# Reading a nanobody interface with an archaeal transcription elongation factor

The starting design was a 115-residue nanobody modelled against a transcription elongation factor, or possibly one domain of it, from a Candidatus Bathyarchaeota archaeon.

Target sequence: MKRKDAKAKPKTKAKRHGVKFCPRCGSTNVFWASGLPQLWSVWECRDCGYRGPLILEDGKLAAKLREEYLKRIARKR

Starting binder: QLQLVESGGGLVQAGGSMRLSCAASRNINDLIMGWHRQAPGKQRELVAKIFLDSPSYADSVKGRFTISRDNTKNTVYLQMNSLKVEDTAVYYCAAFDIDDNEFYWGQGTQVTVSS

A model of the two together, with the target as the first chain:
């Protein structure tokens, strides 16, 4: 009965604790995946599959990266 | 496929300074670049990392170490000031490719801080 897929957008304002963003695609759909902490990177993004050691808290940078990511997947070069 | 080569390590007196370099075999602009260290008998720990223009530091080195990069030379640097004996370690350059979820490591360079 264990069902936890509620990827609800959590906060409308992350005043004190910054919202976290994927460094690959800029998505906020990220979480700490603590199963393999010291050997592997532990942040994951549900939208693009990023799994690495860094998460962004800078929303301006994240928006810029997201814009670039969306152009990349739309163009298919 | 990324190769990293560290240089600049050696012996230095406490209170002194040293600069490490890490040359990459390809463009580093899109990579998370970083430095880790492993002291004798200790686990490896992150020292500093940089992604684009955003550096980050371990608390134990904040204010003393500065990570930087030169994309025209595909090189990342660690400036270490006010060195302490406890900074003695093998320092490893690391790169993470956020598109491939892959880590790459250099061979390490020894830094020894004598009192």
């Amino acid at each position: 009965m264990k069902r936890k897929d509620a990827k609800a957008k959590p906060k409308t304002k992350a005043k004190r604790h910054g919202v976290k963003f994927c460094p690959r695609c800029g998505s906020t759909n990220v979480f700490w995946a603590s199963g393999l902490p010291q050997l592997w990177s532990v942040w994951e993004c549900r939208d693009c599959g990023y799994r690495g050691p860094l998460i962004l808290e800078d929303g301006k940078l994240a928006a810029k990266l997201r814009e670039e990511y969306l152009k990349r997947i739309a163009r298919k070069r | 496929q990324l190769q990293l080569v560290e240089s600049g390590g050696g012996l230095v007196q406490a209170g002194g300074s040293m600069r490490l370099s890490c040359a990459a075999s390809r463009n580093i602009n899109d990579l998370i670049m970083g430095w880790h260290r492993q002291a004798p008998g200790k686990q490896r720990e992150l020292v500093a990392k940089i992604f684009l223009d955003s550096p980050s530091y371990a608390d134990s080195v904040k204010g003393r170490f500065t990570i930087s990069r030169d994309n025209t030379k595909n090189t990342v640097y660690l400036q270490m000031n006010s060195l302490k004996v406890e900074d003695t370690a093998v320092y490893y350059c690391a790169a993470f490719d956020i598109d491939d979820n892959e880590f790459y490591w250099g061979q390490g360079t020894q830094v020894t801080v004598s009192s």

Every structure and outcome here came from a predictive model, not from measurement. Numbering runs sequentially along each chain, without an antibody scheme, and residues are the binder's unless marked as the target's.

All three binding loops met the target. I32 in CDR1 lay against target P53 and L54. In CDR2, K49 hydrogen-bonded to the backbone of target P53, and F51 covered target L54, L56 and L65. In CDR3, F96, I98, N101 and F103 spread across target P23, R24 and the stretch from G49 to P53. This design was the first running best.

## 1. L52Y

L52, in CDR2, only grazed target L61. In the prediction, the L52Y change seemed to help, and it became the running best.

Tyrosine rested against target helix residues L61 and L65, probably covering nonpolar surface that leucine could not. Elsewhere, H36 and F103 gained contact with target W40, while K49 and I98 lost some packing.

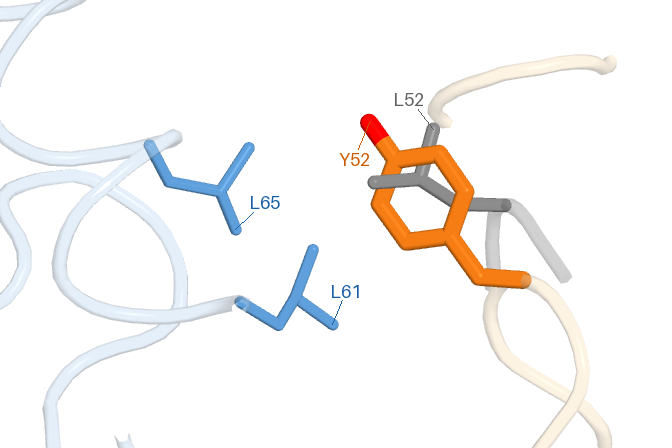
L52Y, with the old side chain gray, the new one orange, and target L61 and L65 blue. These views use one predicted model apiece and draw its polar contacts as dashes; some don't hold up in repeat predictions, and the text doesn't count them.

## 2. S54Y

S54, in CDR2, had no stable partner on the target. S54Y appeared inconsequential for predicted binding and was not kept.

The tyrosine hydrogen-bonded to target D58 and touched target L61. Extra contacts need not bring a net gain, perhaps because polar groups must shed water to make them.

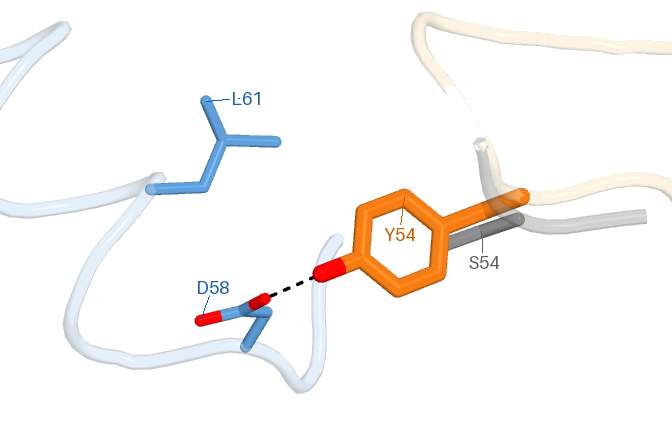
S54Y beside target D58 and L61.

## 3. Y52T

Y52 lay across target L61 and L65. Y52T was predicted to make the nanobody bind far worse, so tyrosine stayed.

Threonine scarcely reached target L61, which suggested that this position needed enough bulk to span the gap to the helix.

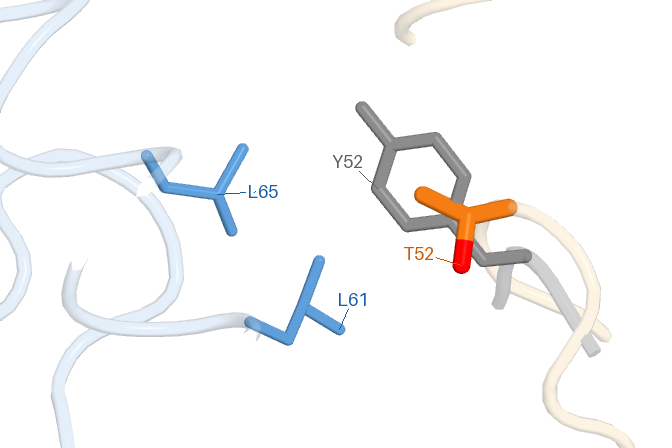
Y52T beside target L61 and L65.

## 4. I32E+Y52K+N101H

I32 touched target P53 and L54, and Y52 touched target L61 and L65. N101 hydrogen-bonded to target R24 and the backbone of target G49 and R51. Together, the changes seemed to hurt badly in the model and were dropped.

The binder could not be placed reliably. Putting charges against nonpolar patches was a plausible cause, but no single change could be blamed.

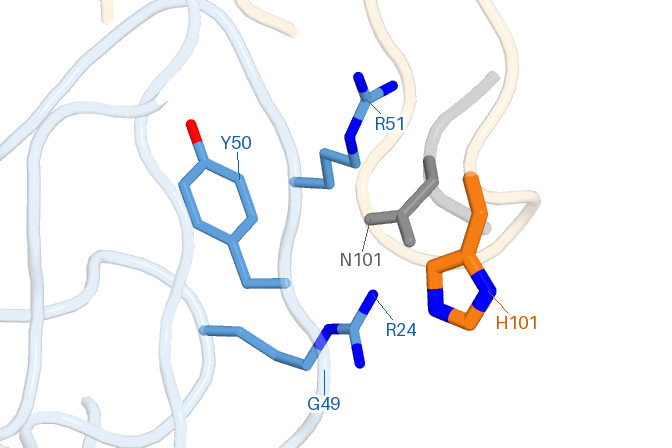
N101H laid onto the earlier design's pose, with target R24, G49, Y50 and R51.

## 5. S54Y+S56T+I98T

Neither CDR2 serine had a steady contact, whereas I98 touched target P23 and Y50 and hydrogen-bonded through its backbone to target R24. The combination appeared detrimental to predicted binding and was discarded.

Y54 again met target D58 and L61, T56 found no partner, and T98 kept isoleucine's contacts. H36 lost its hydrogen bond to target W40. Since S54Y alone had been neutral, the smaller, more polar T98 was a reasonable but unproven suspect.

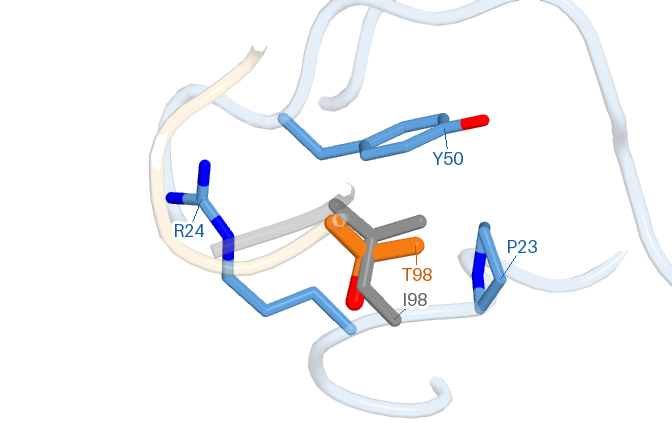
I98T with target P23, R24 and Y50.

## 6. D30Y

D30, in CDR1, made no lasting contact with the target. D30Y was predicted to make the nanobody bind better and joined L52Y in the running best.

Tyrosine lay against target E68 and R72 and hydrogen-bonded to both, likely extending the interface. Removing a negative charge near target E68 may also have helped. Meanwhile, I98 shifted its packing from target P23 to R24.

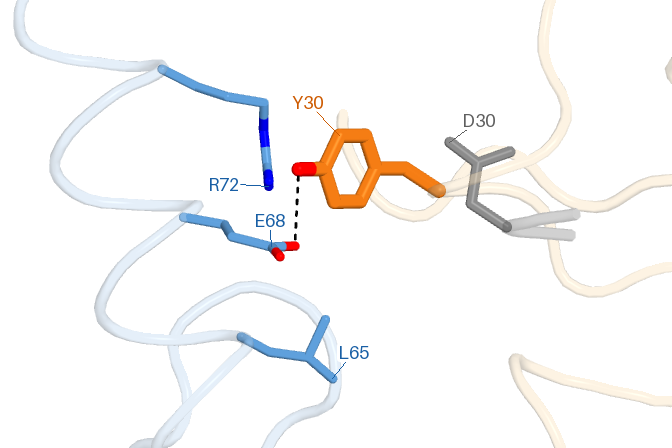
D30Y near target L65, E68 and R72.

## 7. K49W

K49 hydrogen-bonded to the backbone of target P53. The K49W change seemed to hurt the modelled interface, so lysine stayed.

Tryptophan leaned on target L54, but the hydrogen bond vanished and F51 lost contact with that same leucine. The bulky ring may have crowded its neighbour.

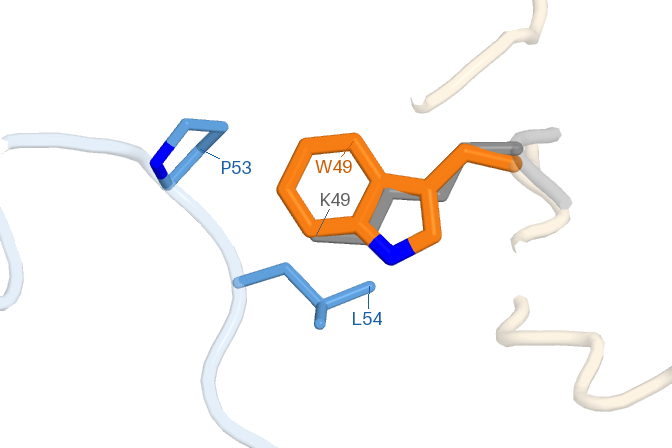
K49W beside target P53 and L54.

## 8. Y52K+I98W+N101D

Y52 covered target L61 and L65 and now also hydrogen-bonded to target E68. I98 met target R24 and Y50, while N101 bonded to target R24, G49 and R51. The combination appeared severely detrimental to computed binding and was rejected.

No dependable arrangement emerged. Losing the ring at 52, crowding 98 or removing the amide donor at 101 could each have contributed.

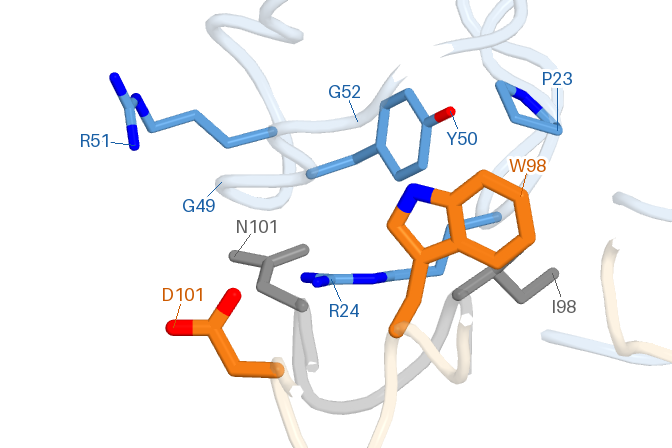
I98W+N101D laid onto the earlier design's pose, with target P23, R24 and G49 through G52.

## 9. F103L

F103, in CDR3, rested on target P53. With F103L, the nanobody was expected to bind about the same, and the running best stood.

Leucine made no steady contact, suggesting that the ring had contributed little.

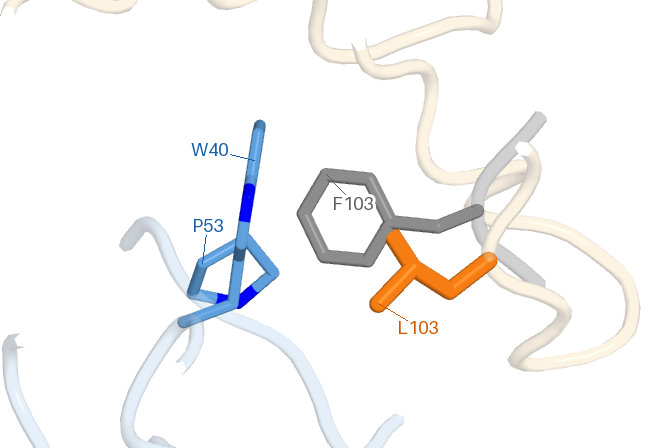
F103L near target W40 and P53.

## 10. I98F

I98 sat against target R24 and Y50. The I98F change seemed to hurt greatly in the prediction and was abandoned.

The binder's placement became uncertain, leaving no contacts to interpret. A rigid ring may have been too large for the space.

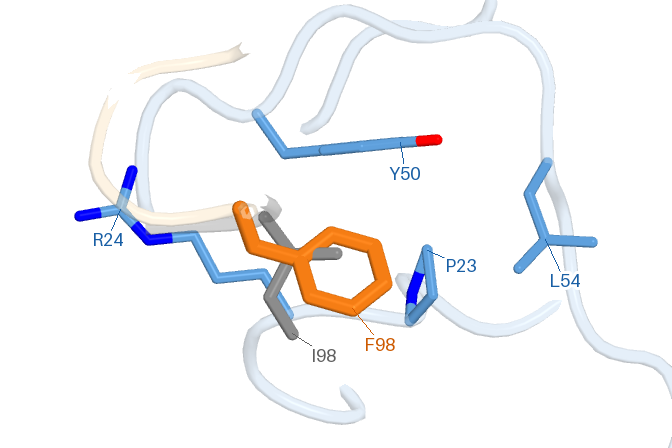
I98F with target P23, R24, Y50 and L54.

## 11. I98L

Here the same isoleucine, beside target R24 and Y50, was exchanged for its isomer. I98L appeared strongly detrimental to predicted binding, so isoleucine remained.

Leucine kept the backbone hydrogen bond to target R24 and touched target P23 and Y50, so the contacts did not explain the loss. Isoleucine branches closer to the backbone, which might have supported the loop's shape.

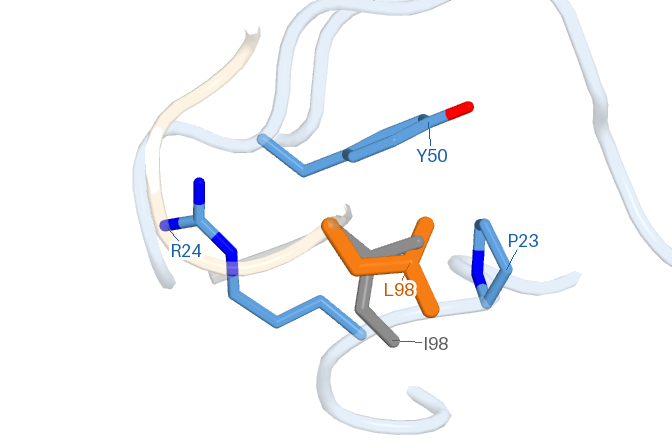
I98L beside target P23, R24 and Y50.

## 12. I32L+F51I+I98E

I32 contacted target P53 and L54, F51 covered target P23, L54, L56 and L65, and I98 met target R24 and Y50. These changes were predicted to make the nanobody bind far worse, and none was kept.

The model offered no trustworthy placement. Reshaping several nonpolar contacts while adding a charge probably spoiled the fit, though the effects could not be separated.

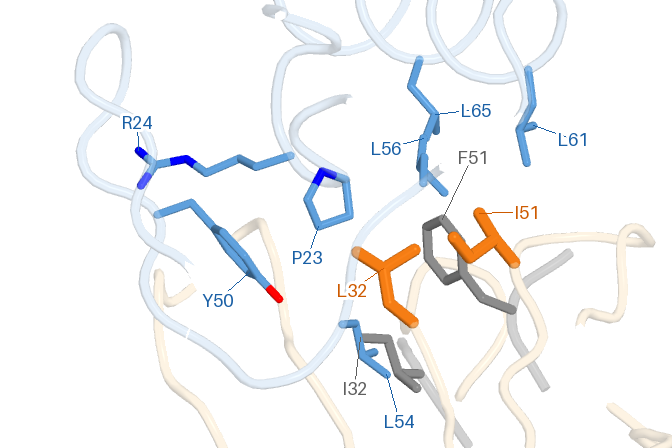
I32L+F51I amid target P23, R24, Y50, L54, L56, L61 and L65.

## 13. I32A

I32 nestled against target P53 and L54. The I32A change seemed to hurt the computed interface severely and was dropped.

Alanine only brushed target L54. Despite new contacts by Y52 and I98, K49 lost its hydrogen bond and N101 its packing against target Y50. Isoleucine's bulk probably helped seat the neighbouring loops.

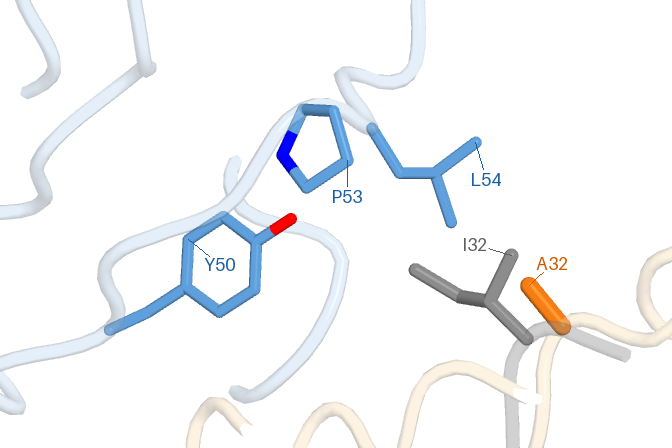
I32A with target Y50, P53 and L54.

## 14. F96Y

F96, in CDR3, lay over target Y50, G52 and P53. F96Y appeared highly detrimental to modelled binding, so phenylalanine stayed.

Tyrosine gained a hydrogen bond to the backbone of target R51 but left target Y50, and F103 lost contact with target P53. Accommodating the hydroxyl may have pulled the ring out of a snug fit.

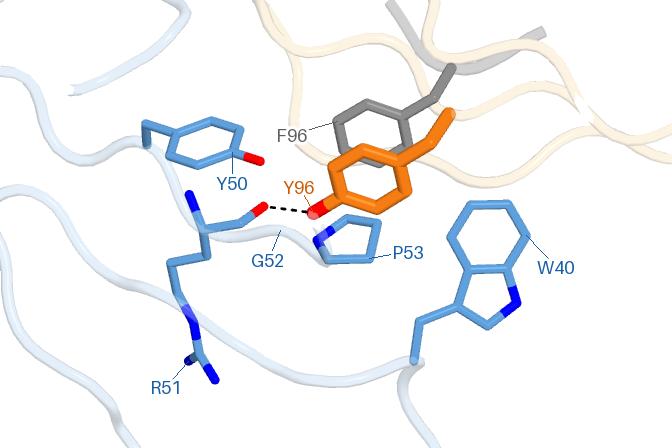
F96Y with target W40 and Y50 through P53.

## 15. I32V+K49M+N101W

I32 touched target P53 and L54, K49 bonded to the backbone of target P53, and N101 bonded to target R24, G49 and R51. The changes were expected to make the nanobody bind much worse and were rejected.

The complex could not be modelled with confidence. Methionine cannot donate lysine's hydrogen bond, and tryptophan is a poor mimic of a small amide, but each change's share remained unknown.

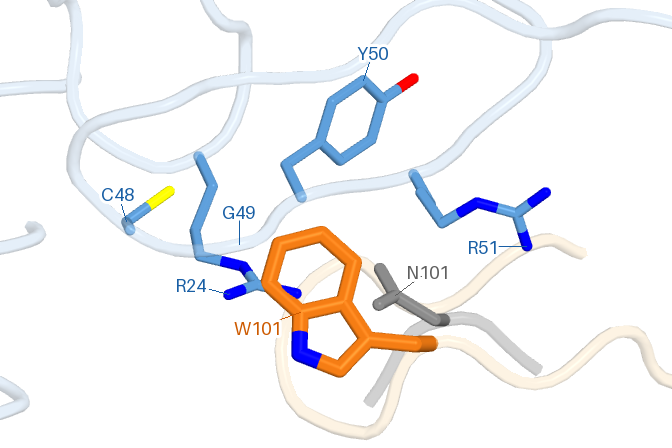
N101W laid onto the earlier design's pose, with target R24 and C48 through R51.

## 16. Y30L+S54Y+F103Y

Y30 hydrogen-bonded to target E68 and R72, S54 had no steady partner, and F103 touched target P53. In the prediction, these changes seemed to help, and all three entered the running best.

L30 leaned on target R72, Y54 hydrogen-bonded to target D58 and contacted target L61, and Y103 just skimmed target P53. I98 regained target P23. Broader helix coverage may have mattered, but S54Y had been neutral in an earlier background, so credit belonged to the combination.

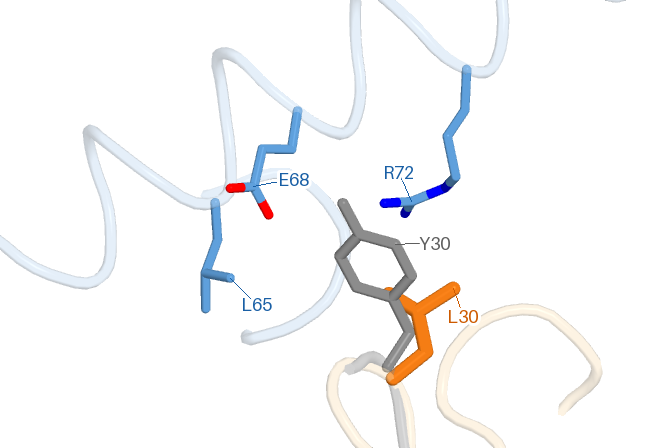
Y30L near target L65, E68 and R72.

## 17. Y52M

Y52 still bridged target L61 and L65. Y52M appeared detrimental to predicted binding and was not adopted.

Methionine held only target L65, while Y54 lost packing against target D58 and I98 against target P23. A flexible chain probably covered the helix less well than a broad ring.

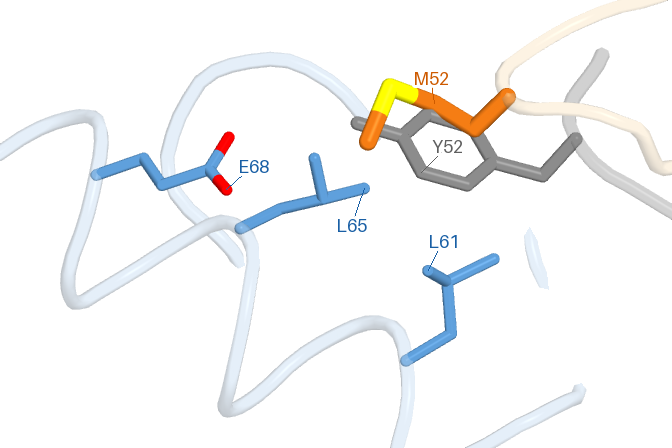
Y52M beside target L61, L65 and E68.

## 18. N101I

N101 hydrogen-bonded to target R24 and the backbone of target G49 and R51. N101I was predicted to make the nanobody bind worse, so asparagine stayed.

Isoleucine retained only contact with target Y50, and I98 lost its backbone bond to target R24. A new salt bridge from D99 to that arginine apparently could not replace the amide's network.

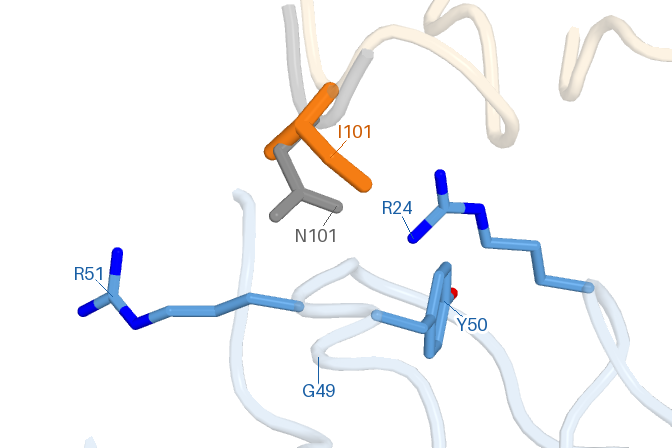
N101I with target R24, G49, Y50 and R51.

## The best design and what this target favors

Design 16 was the overall best, carrying D30L+L52Y+S54Y+F103Y relative to the start. Its interface was confidently modelled, and its predicted binding was far better than the starting design's.

Final sequence: QLQLVESGGGLVQAGGSMRLSCAASRNINLLIMGWHRQAPGKQRELVAKIFYDYPSYADSVKGRFTISRDNTKNTVYLQMNSLKVEDTAVYYCAAFDIDDNEYYWGQGTQVTVSS

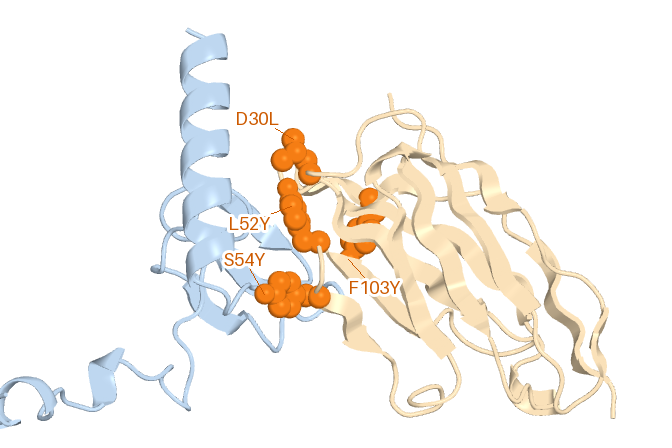
The whole final complex, with the target pale blue, the binder pale orange and side chains that differ from the start as orange spheres.

The predictions favored a closely fitted nonpolar core around target Y50, P53 and L54, with isoleucine at binder positions 32 and 98 and phenylalanine at 96. F51 also contacted this region, although it was never changed alone. Beside that core, they favored K49 and N101, whose side chains could hydrogen-bond to the target's backbone.

The room for improvement lay mainly toward the target's helical residues. Tyrosine at binder position 52 suited target L61 and L65 better than leucine, methionine or threonine. At position 30, tyrosine outperformed aspartate, and leucine served alongside Y54 and Y103, suggesting a preference for a sizeable uncharged residue near target R72. Position 103 was tolerant.

The predictions argued against shrinking I32, replacing the hydrogen-bond donors at 49 and 101 with bulky hydrophobic residues and, less certainly, putting charges into the nonpolar contacts. They also disfavored even conservative changes such as I98L and F96Y, so in the core exact shape seemed to matter as much as chemical class.